# Side-chain substitutions in a minibinder against a gamma-butyrobetaine hydroxylase-like domain

Target sequence: MTKTGIPIPTAIKLHQKSQQLEVTFPGNSYLLPYEYLRVFSPSAEVRGHGNQEMTLIGGKKNVQITDIEAVGRYAIKLTFDDGHDSGLYTWQTLYELGRDYQTNWHQYLKRLEAAGLARSNDTSVKTFHPKHRD

Starting binder, 85 residues: QNSLRFKYKNYKFYFENGRLYAFDKKTKKLYEFRVYYDKDGDVELEFDNPDDEDALIILIELYRLEQKNKEFKEFLEKLAKLQLQ

Modelled complex:
């Protein structure tokens, strides 16, 4: 534990086959899908600038992580294959993302549905024929 | 080249007694990792002391090196295979 009570991971592992980042803390372990990390990235692109709401991003179902780099003794930087590398994931951020995964993911899926967006680039939501109801 | 050794930046890596050792030439600290295949067939590294923040940083560097360096990836796979015996 840090002096602030924020847990420090005891292991971090990229699972490239299942597209998940495993973060192990004392007493528990989280499997964080790459998609989840990408669409909840703690970056200005996603978290907004100033008063903006968090950007809703679809089409990342198959995103890959191509690099992981320690930043100081307090964070990792993840590089995604779509070129996104501006998210700095502190140990606190990783812990919160793991703790809140079910709630965050459920709310994210509802936002996607409400916006007519999909998790996959090849999803046919854009090709839906709403006018045939007449 | 010694296939049970590998050098990277300030670190010397060697495999001994079923364990991966990383020696940091700058700090003179020695870090110890278990090396094995996980249930998905990926190489996994673990260290024993959960309070060793430096070991965590080195672990991350090892996974980064695995991602970017074919020779190091093959080195770790060789070590993980030795543990199957």
């Amino acid at each position: 534990m840090t002096k602030t009570g924020i847990p420090i991971p005891t292991a971090i592992k990229l699972h490239q086959k299942s597209q998940q980042l495993e973060v192990t803390f004392p007493g528990n372990s989280y499997l964080l899908p790459y998609e989840y990390l990408r669409v909840f990235s703690p970056s200005a692109e996603v978290r907004g600038h100033g008063n903006q709401e968090m950007t809703l991003i679809g089409g990342k179902k198959n995103v890959q992580i191509t690099d992981i780099e320690a930043v100081g003794r307090y964070a990792i930087k993840l590089t995604f294959d779509d070129g996104h590398d501006s998210g700095l994931y502190t140990w606190q951020t990783l812990y919160e993302l793991g703790r809140d995964y079910q709630t965050n993911w459920h709310q994210y899926l509802k936002r996607l549905e409400a916006a007519g967006l999909a998790r996959s680039n090849d999803t046919s939501v854009k090709t839906f024929h709403p006018k045939h109801r007449d | 080249q010694n296939s049970l050794r590998f050098k990277y930046k300030n670190y010397k890596f060697y495999f001994e007694n079923g364990r991966l050792y990383a020696f940091d030439k700058k700090t003179k600290k020695l870090y110890e990792f278990r090396v094995y295949y996980d249930k998905d067939g990926d190489v996994e590294l673990e260290f024993d002391n959960p309070d060793d923040e430096d070991a965590l940083i080195i672990l991350i560097e090892l996974y980064r090196l695995e991602q970017k360096n074919k020779e190091f990836k093959e080195f770790l796979e060789k070590l993980a295979k030795l543990q199957l015996q």

The target was a gamma-butyrobetaine hydroxylase-like N-terminal domain-containing protein from Pseudomonadota. The site comprised its strands Thr10 to His15 and Thr66 to Ala70, with neighbouring residues including Ile8, Lys17, Arg73 and Trp91. The binder met it with two strands, their adjoining loops and a helix.

All structures and binding effects described here, however plausible, were computed rather than measured. Each design carried substitutions in the binder and was compared with the reference, the best design up to that point.

## The helix face and its margins

In our computational screen, aspartate 42 to tyrosine with glutamate 53 to tryptophan was predicted to weaken binding. Glu53 had rested against the target's Ile8, while Asp42 only grazed the site. The variant could not be placed reliably, so crowding by the two rings remained a conjecture.

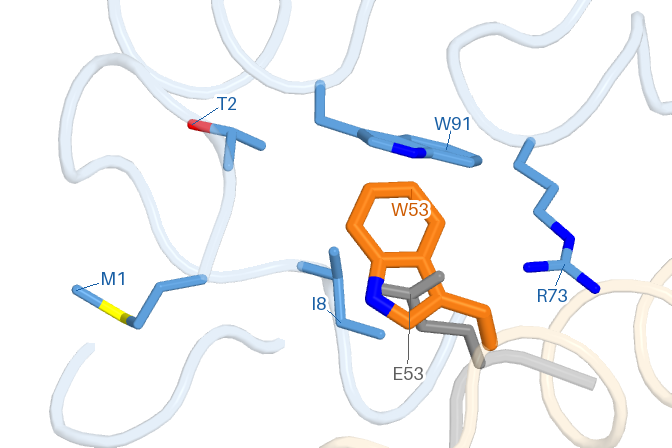
Glutamate 53 to tryptophan near target Ile8, Arg73 and Trp91, with the old side chain gray, the new orange and the target blue. In every panel, a dashed line is a polar contact in that particular model; the text counts only contacts that most of the models share.

Predicted affinity fell sharply for leucine 56 to glutamate with arginine 64 to tyrosine. Leu56 had nestled among target Pro9, Ala11, Ile12 and Trp91, and Arg64 had formed salt bridges to target Asp67 and Glu69. No dependable pose emerged, plausibly because a charge entered a nonpolar patch as another left its partners.

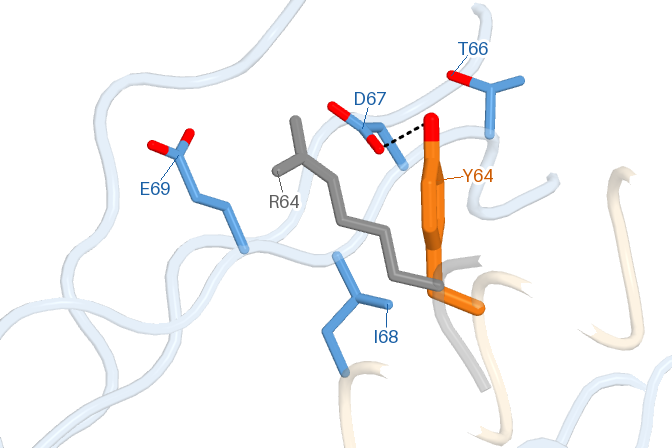
Arginine 64 to tyrosine beside target Asp67, Ile68 and Glu69.

In this binder, valine 43 to glutamine with tyrosine 63 to aspartate reduced modelled binding. Val43 had been peripheral, but Tyr63 had covered target Ile12 and Lys13, which a short carboxylate would do poorly. The binder's position became uncertain.

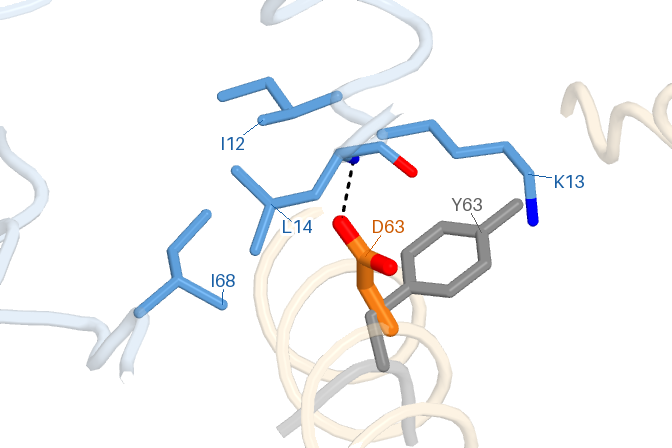
Tyrosine 63 to aspartate beside target Ile12, Lys13 and Leu14.

With aspartate 42 to isoleucine and leucine 56 to threonine, the predicted complex weakened greatly. Threonine, shorter and more polar than leucine, may have underfilled the patch around target Trp91, although there was no trustworthy structure to confirm this.

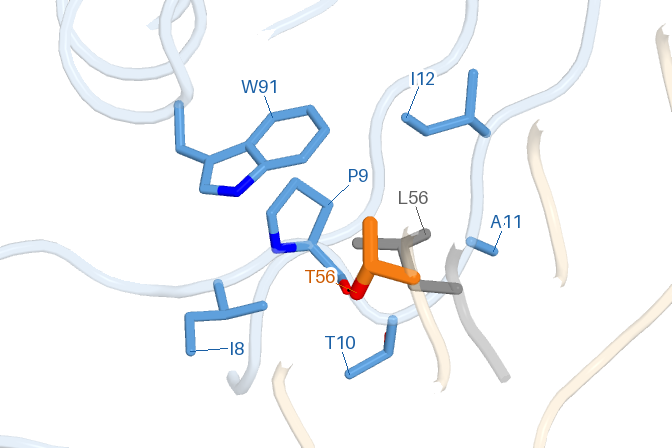
Leucine 56 to threonine among target Pro9, Ile12 and Trp91.

Aspartate 42 to alanine with aspartate 54 to tyrosine was computed to be unfavorable for binding. Asp54 had paired with target Arg73, a salt bridge that tyrosine cannot make. The pose was again unresolved, and the loss of Asp42, common to three designs, may also have mattered.

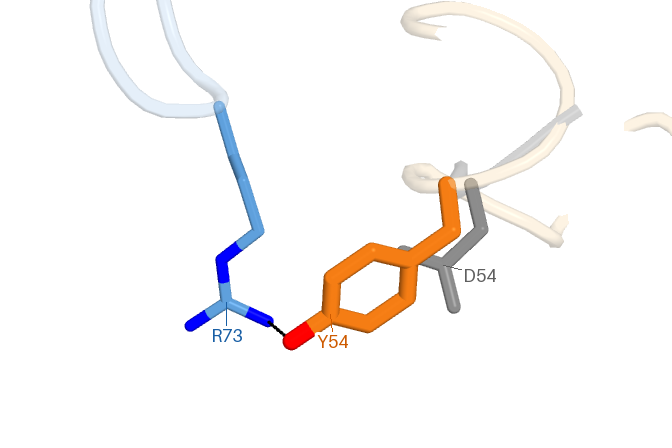
Aspartate 54 to tyrosine beside target Arg73.

## The binder's loops

The expected effect of aspartate 40 to glutamine with proline 50 to histidine was strongly beneficial. Locally, contacts were lost: position 40 gave up its backbone hydrogen bond to target Lys17, and position 50 its hold on target Thr10. Elsewhere, the binder's Tyr36 gained a hydrogen bond to target Lys13, while its Asp42 met target His15 and bonded to the Gln16 backbone. The strands may have seated better. This design became the reference.

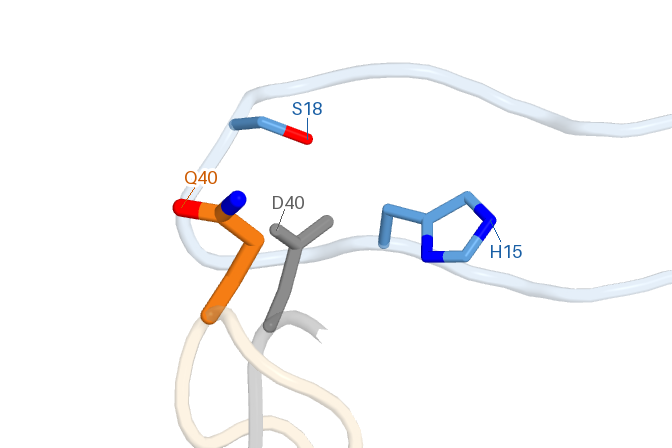
Aspartate 40 to glutamine near target His15 and Ser18.

Phenylalanine 47 to tyrosine with histidine 50 to lysine was predicted to strengthen binding. Where Phe47 had simply touched target Thr10, tyrosine, with its added hydroxyl, hydrogen-bonded to that residue's backbone. Lys50 restored a contact with Thr10, and the binder's Leu59 reached target Ile12. Either substitution could have contributed, and both passed into the new reference.

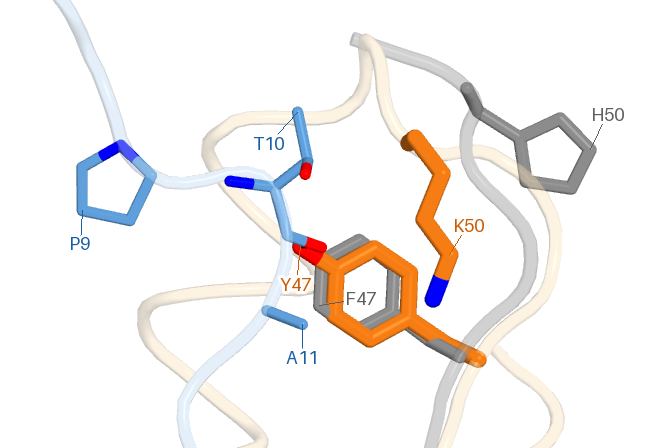
Phenylalanine 47 to tyrosine and histidine 50 to lysine near target Pro9, Thr10 and Ala11.

## The strands and the adjacent helix

Computed affinity dropped steeply for tyrosine 36 to tryptophan with isoleucine 57 to tryptophan. Trp36 lost the hydrogen bond to target Lys13. Trp57 extended beyond target Ala70 to Arg73 and Trp91, but the binder's Tyr47 bond and Lys50 contact at target Thr10 disappeared, suggesting that the extra bulk displaced the nearby loop.

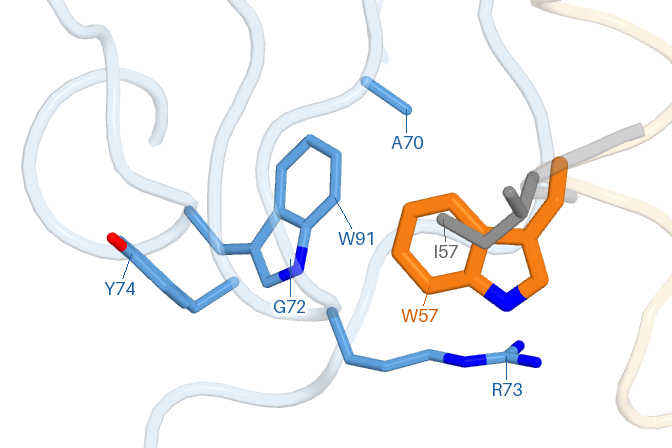
Isoleucine 57 to tryptophan beside target Ala70, Arg73 and Trp91.

Leucine 56 to asparagine with arginine 64 to glutamine greatly reduced modelled binding. No clear docking arrangement was found. Neutral amides could presumably replace neither the leucine's nonpolar surface nor the arginine's attraction to target Asp67 and Glu69.

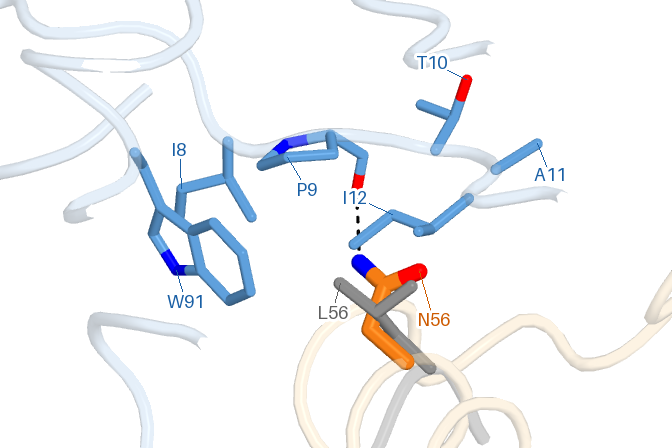
Leucine 56 to asparagine among target Pro9, Ile12 and Trp91.

Owing to leucine 45 to isoleucine and leucine 59 to isoleucine, the predicted complex weakened. Ile59 scarcely reached target Ile12, and Ile45 lost a marginal contact with target Lys13. The binder's Glu44 exchanged its bond to target His15 for a salt bridge to Lys13, and its Tyr36 and Tyr47 bonds vanished. Branching nearer the backbone may have disturbed the fit.

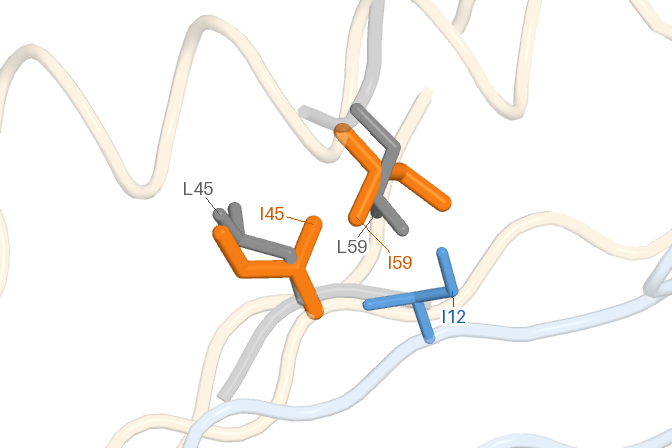
Leucine 59 to isoleucine and leucine 45 to isoleucine, with target Ile12.

Aspartate 38 to tryptophan with isoleucine 57 to glutamate was computed to be highly unfavorable. The pair removed the side chain that bonded to target His15 and replaced a nonpolar partner of target Ala70 with a charge. The pose was too uncertain to interpret.

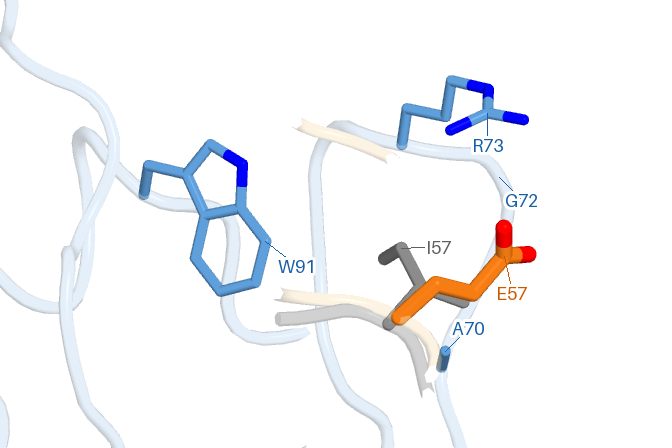
Isoleucine 57 to glutamate near target Ala70 and Arg73.

The expected effect of tyrosine 36 to valine with glutamate 44 to aspartate was severely detrimental. Val36 could not hydrogen-bond to target Lys13. Glu44 had bonded to target His15 and the Leu14 backbone, whereas the shorter aspartate paired with Lys13, apparently an inadequate exchange.

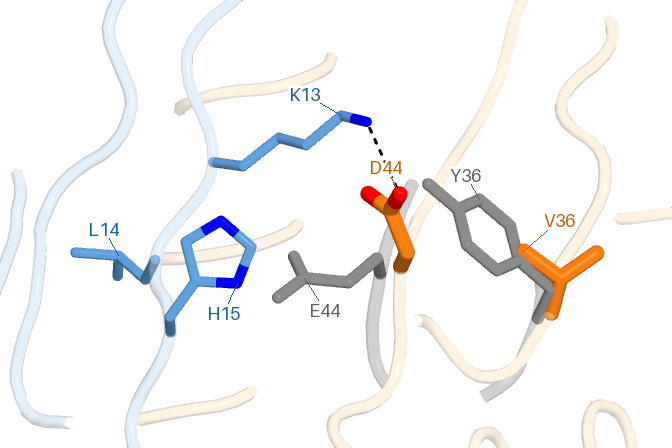
Glutamate 44 to aspartate and tyrosine 36 to valine along target Lys13, Leu14 and His15.

In the screen, isoleucine 57 to glutamate with tyrosine 63 to histidine was predicted to weaken binding greatly. Glu57 left target Ala70 and only brushed Arg73. His63 kept the contact with target Lys13 and bonded to the Ile12 backbone, but no longer covered Leu14. The binder's Tyr36 and Tyr47 bonds also lapsed.

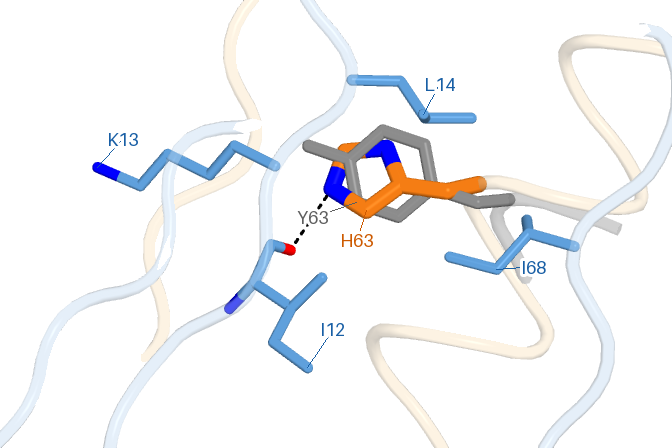
Tyrosine 63 to histidine beside target Ile12, Lys13 and Leu14.

Predicted affinity went far down for tyrosine 36 to aspartate with aspartate 38 to glutamine. The original residues had bonded to target Lys13 and His15, respectively. Although both replacements were polar, no credible pose resulted, hinting that reach and geometry mattered.

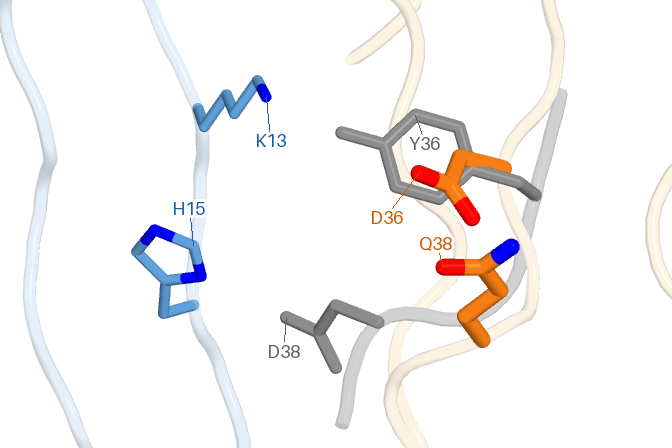
Aspartate 38 to glutamine and tyrosine 36 to aspartate near target Lys13 and His15, with the variant overlaid on the earlier pose.

Glutamate 44 to serine with leucine 59 to isoleucine reduced modelled binding markedly. Ser44 lost the bonds to target Leu14 and His15, probably for want of length, and Ile59 again drew back from target Ile12.

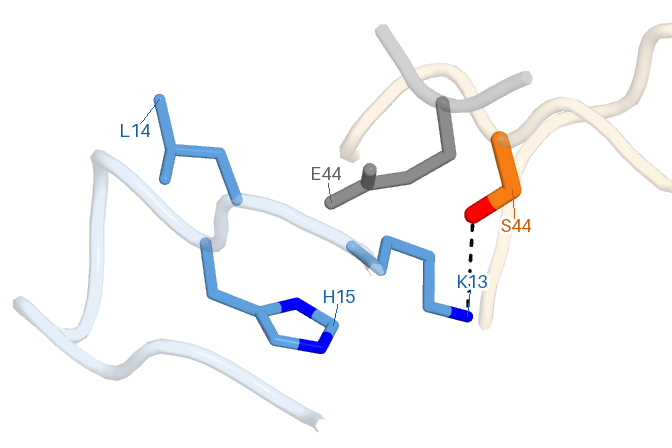
Glutamate 44 to serine beside target Lys13, Leu14 and His15.

With glutamate 44 to aspartate and glutamate 46 to aspartate, the predicted complex became much weaker. Asp44 again left target Leu14 and His15 for Lys13, while Asp46 lost its predecessor's salt bridge to that lysine. The binder's Tyr36 and Asp42 hydrogen bonds broke too. Charge was conserved, which pointed to side-chain length.

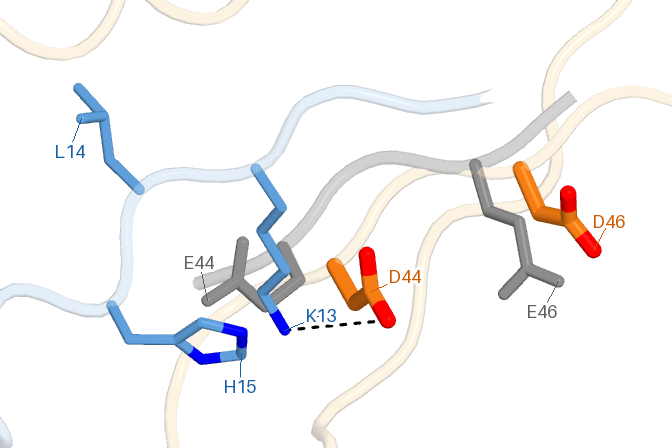
Glutamate 44 to aspartate and glutamate 46 to aspartate along target Lys13, Leu14 and His15.

## The helix and the loop at position 40

Leucine 56 to lysine with arginine 64 to leucine was computed to be very unfavorable. Lys56 abandoned target Pro9, Ile12 and Trp91 for Ile8. Leu64 found nonpolar contacts, including target Ile12 and Ala70, but forfeited the salt bridges. The binder shifted, and its Tyr36 and Asp42 lost their hydrogen bonds.

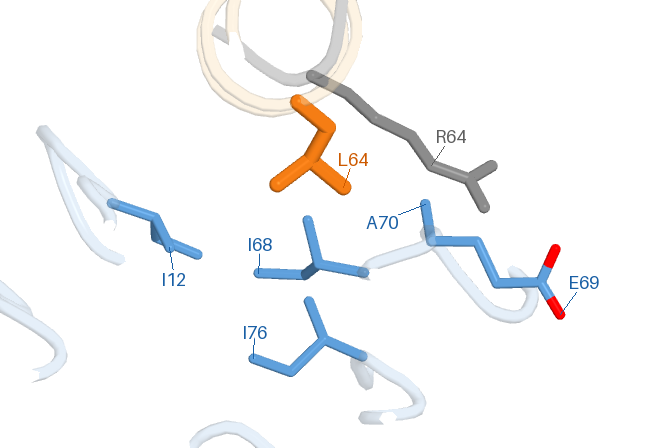
Arginine 64 to leucine near target Ile68, Glu69 and Ala70, with the old binder overlaid on the new pose.

The expected effect of glutamine 40 to aspartate with tyrosine 63 to alanine was strongly detrimental. Position 40 remained marginal to target Lys17. Alanine lacked the ring that had covered target Lys13 and Leu14, and the binder's Tyr36 and Asp42 bonds were lost, suggesting that the ring had helped steady the interface.

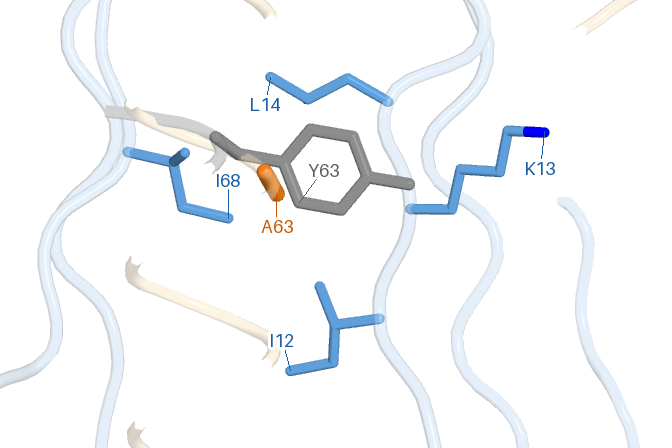
Tyrosine 63 to alanine beside target Ile12, Lys13 and Leu14.

Glutamine 40 to aspartate with glutamine 67 to leucine was predicted to strengthen binding. Asp40 only skimmed target Lys17 and Ser18. Leu67 surrendered hydrogen bonds to target Gln16 and the Ile65 backbone, but lay against Leu14, Gln16, Thr66 and Asp67. This broader packing was the likelier cause, though it was not tested alone. Both substitutions were retained.

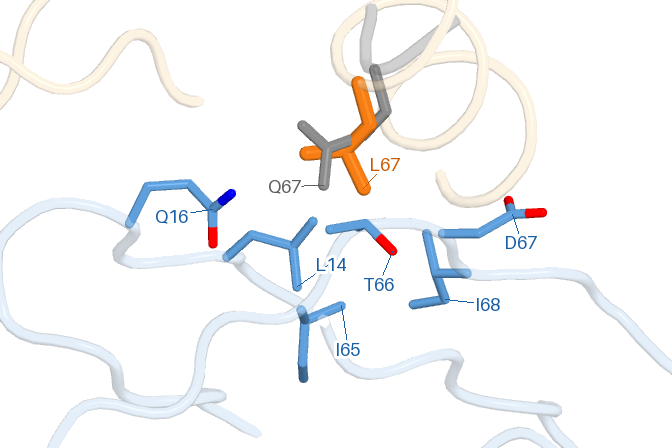
Glutamine 67 to leucine among target Leu14, Gln16, Thr66 and Asp67.

## Requirements of the site

That design was the best overall, with a confidently modelled interface and predicted binding far above that of the start. Position 40 having reverted, it differed only at Tyr47, Lys50 and Leu67.

Final binder: QNSLRFKYKNYKFYFENGRLYAFDKKTKKLYEFRVYYDKDGDVELEYDNKDDEDALIILIELYRLELKNKEFKEFLEKLAKLQLQ

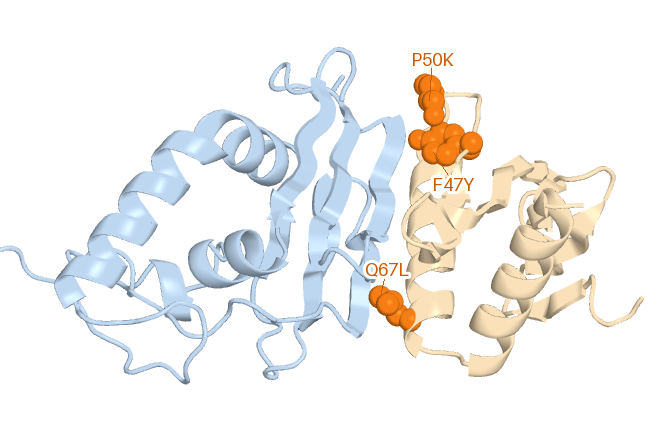
The final complex, with the target pale blue, the binder pale orange and side chains differing from the start as orange spheres.

Because substitutions came in pairs, individual preferences remained inferences. On the binder's helix, the predictions favored a nonpolar face: Leu56 at target Pro9, Ile12 and Trp91, Ile57 at Ala70, and Leu59 and the unvaried Ile60 at Ile12, with Tyr63 and Leu67 over Leu14. Complementary charges bordered it, binder Arg64 and Lys68 facing the target's Asp67 and Glu69 edge, and binder Glu53 and Asp54 facing Arg73.

On the strands, they favored polar side chains of the proper length: binder Tyr36 and Glu46 for target Lys13, and binder Asp38, Asp42 and Glu44 around target His15. In the loop, they favored Tyr47 and Lys50 against target Thr10.

The predictions argued against polar or charged residues at binder position 56, glutamate or tryptophan at 57, isoleucine at 59, smaller residues at 63, shortened glutamates at 44 and 46, and replacement of Tyr36 or Arg64. New contacts seldom compensated when the existing hydrogen-bond network came apart.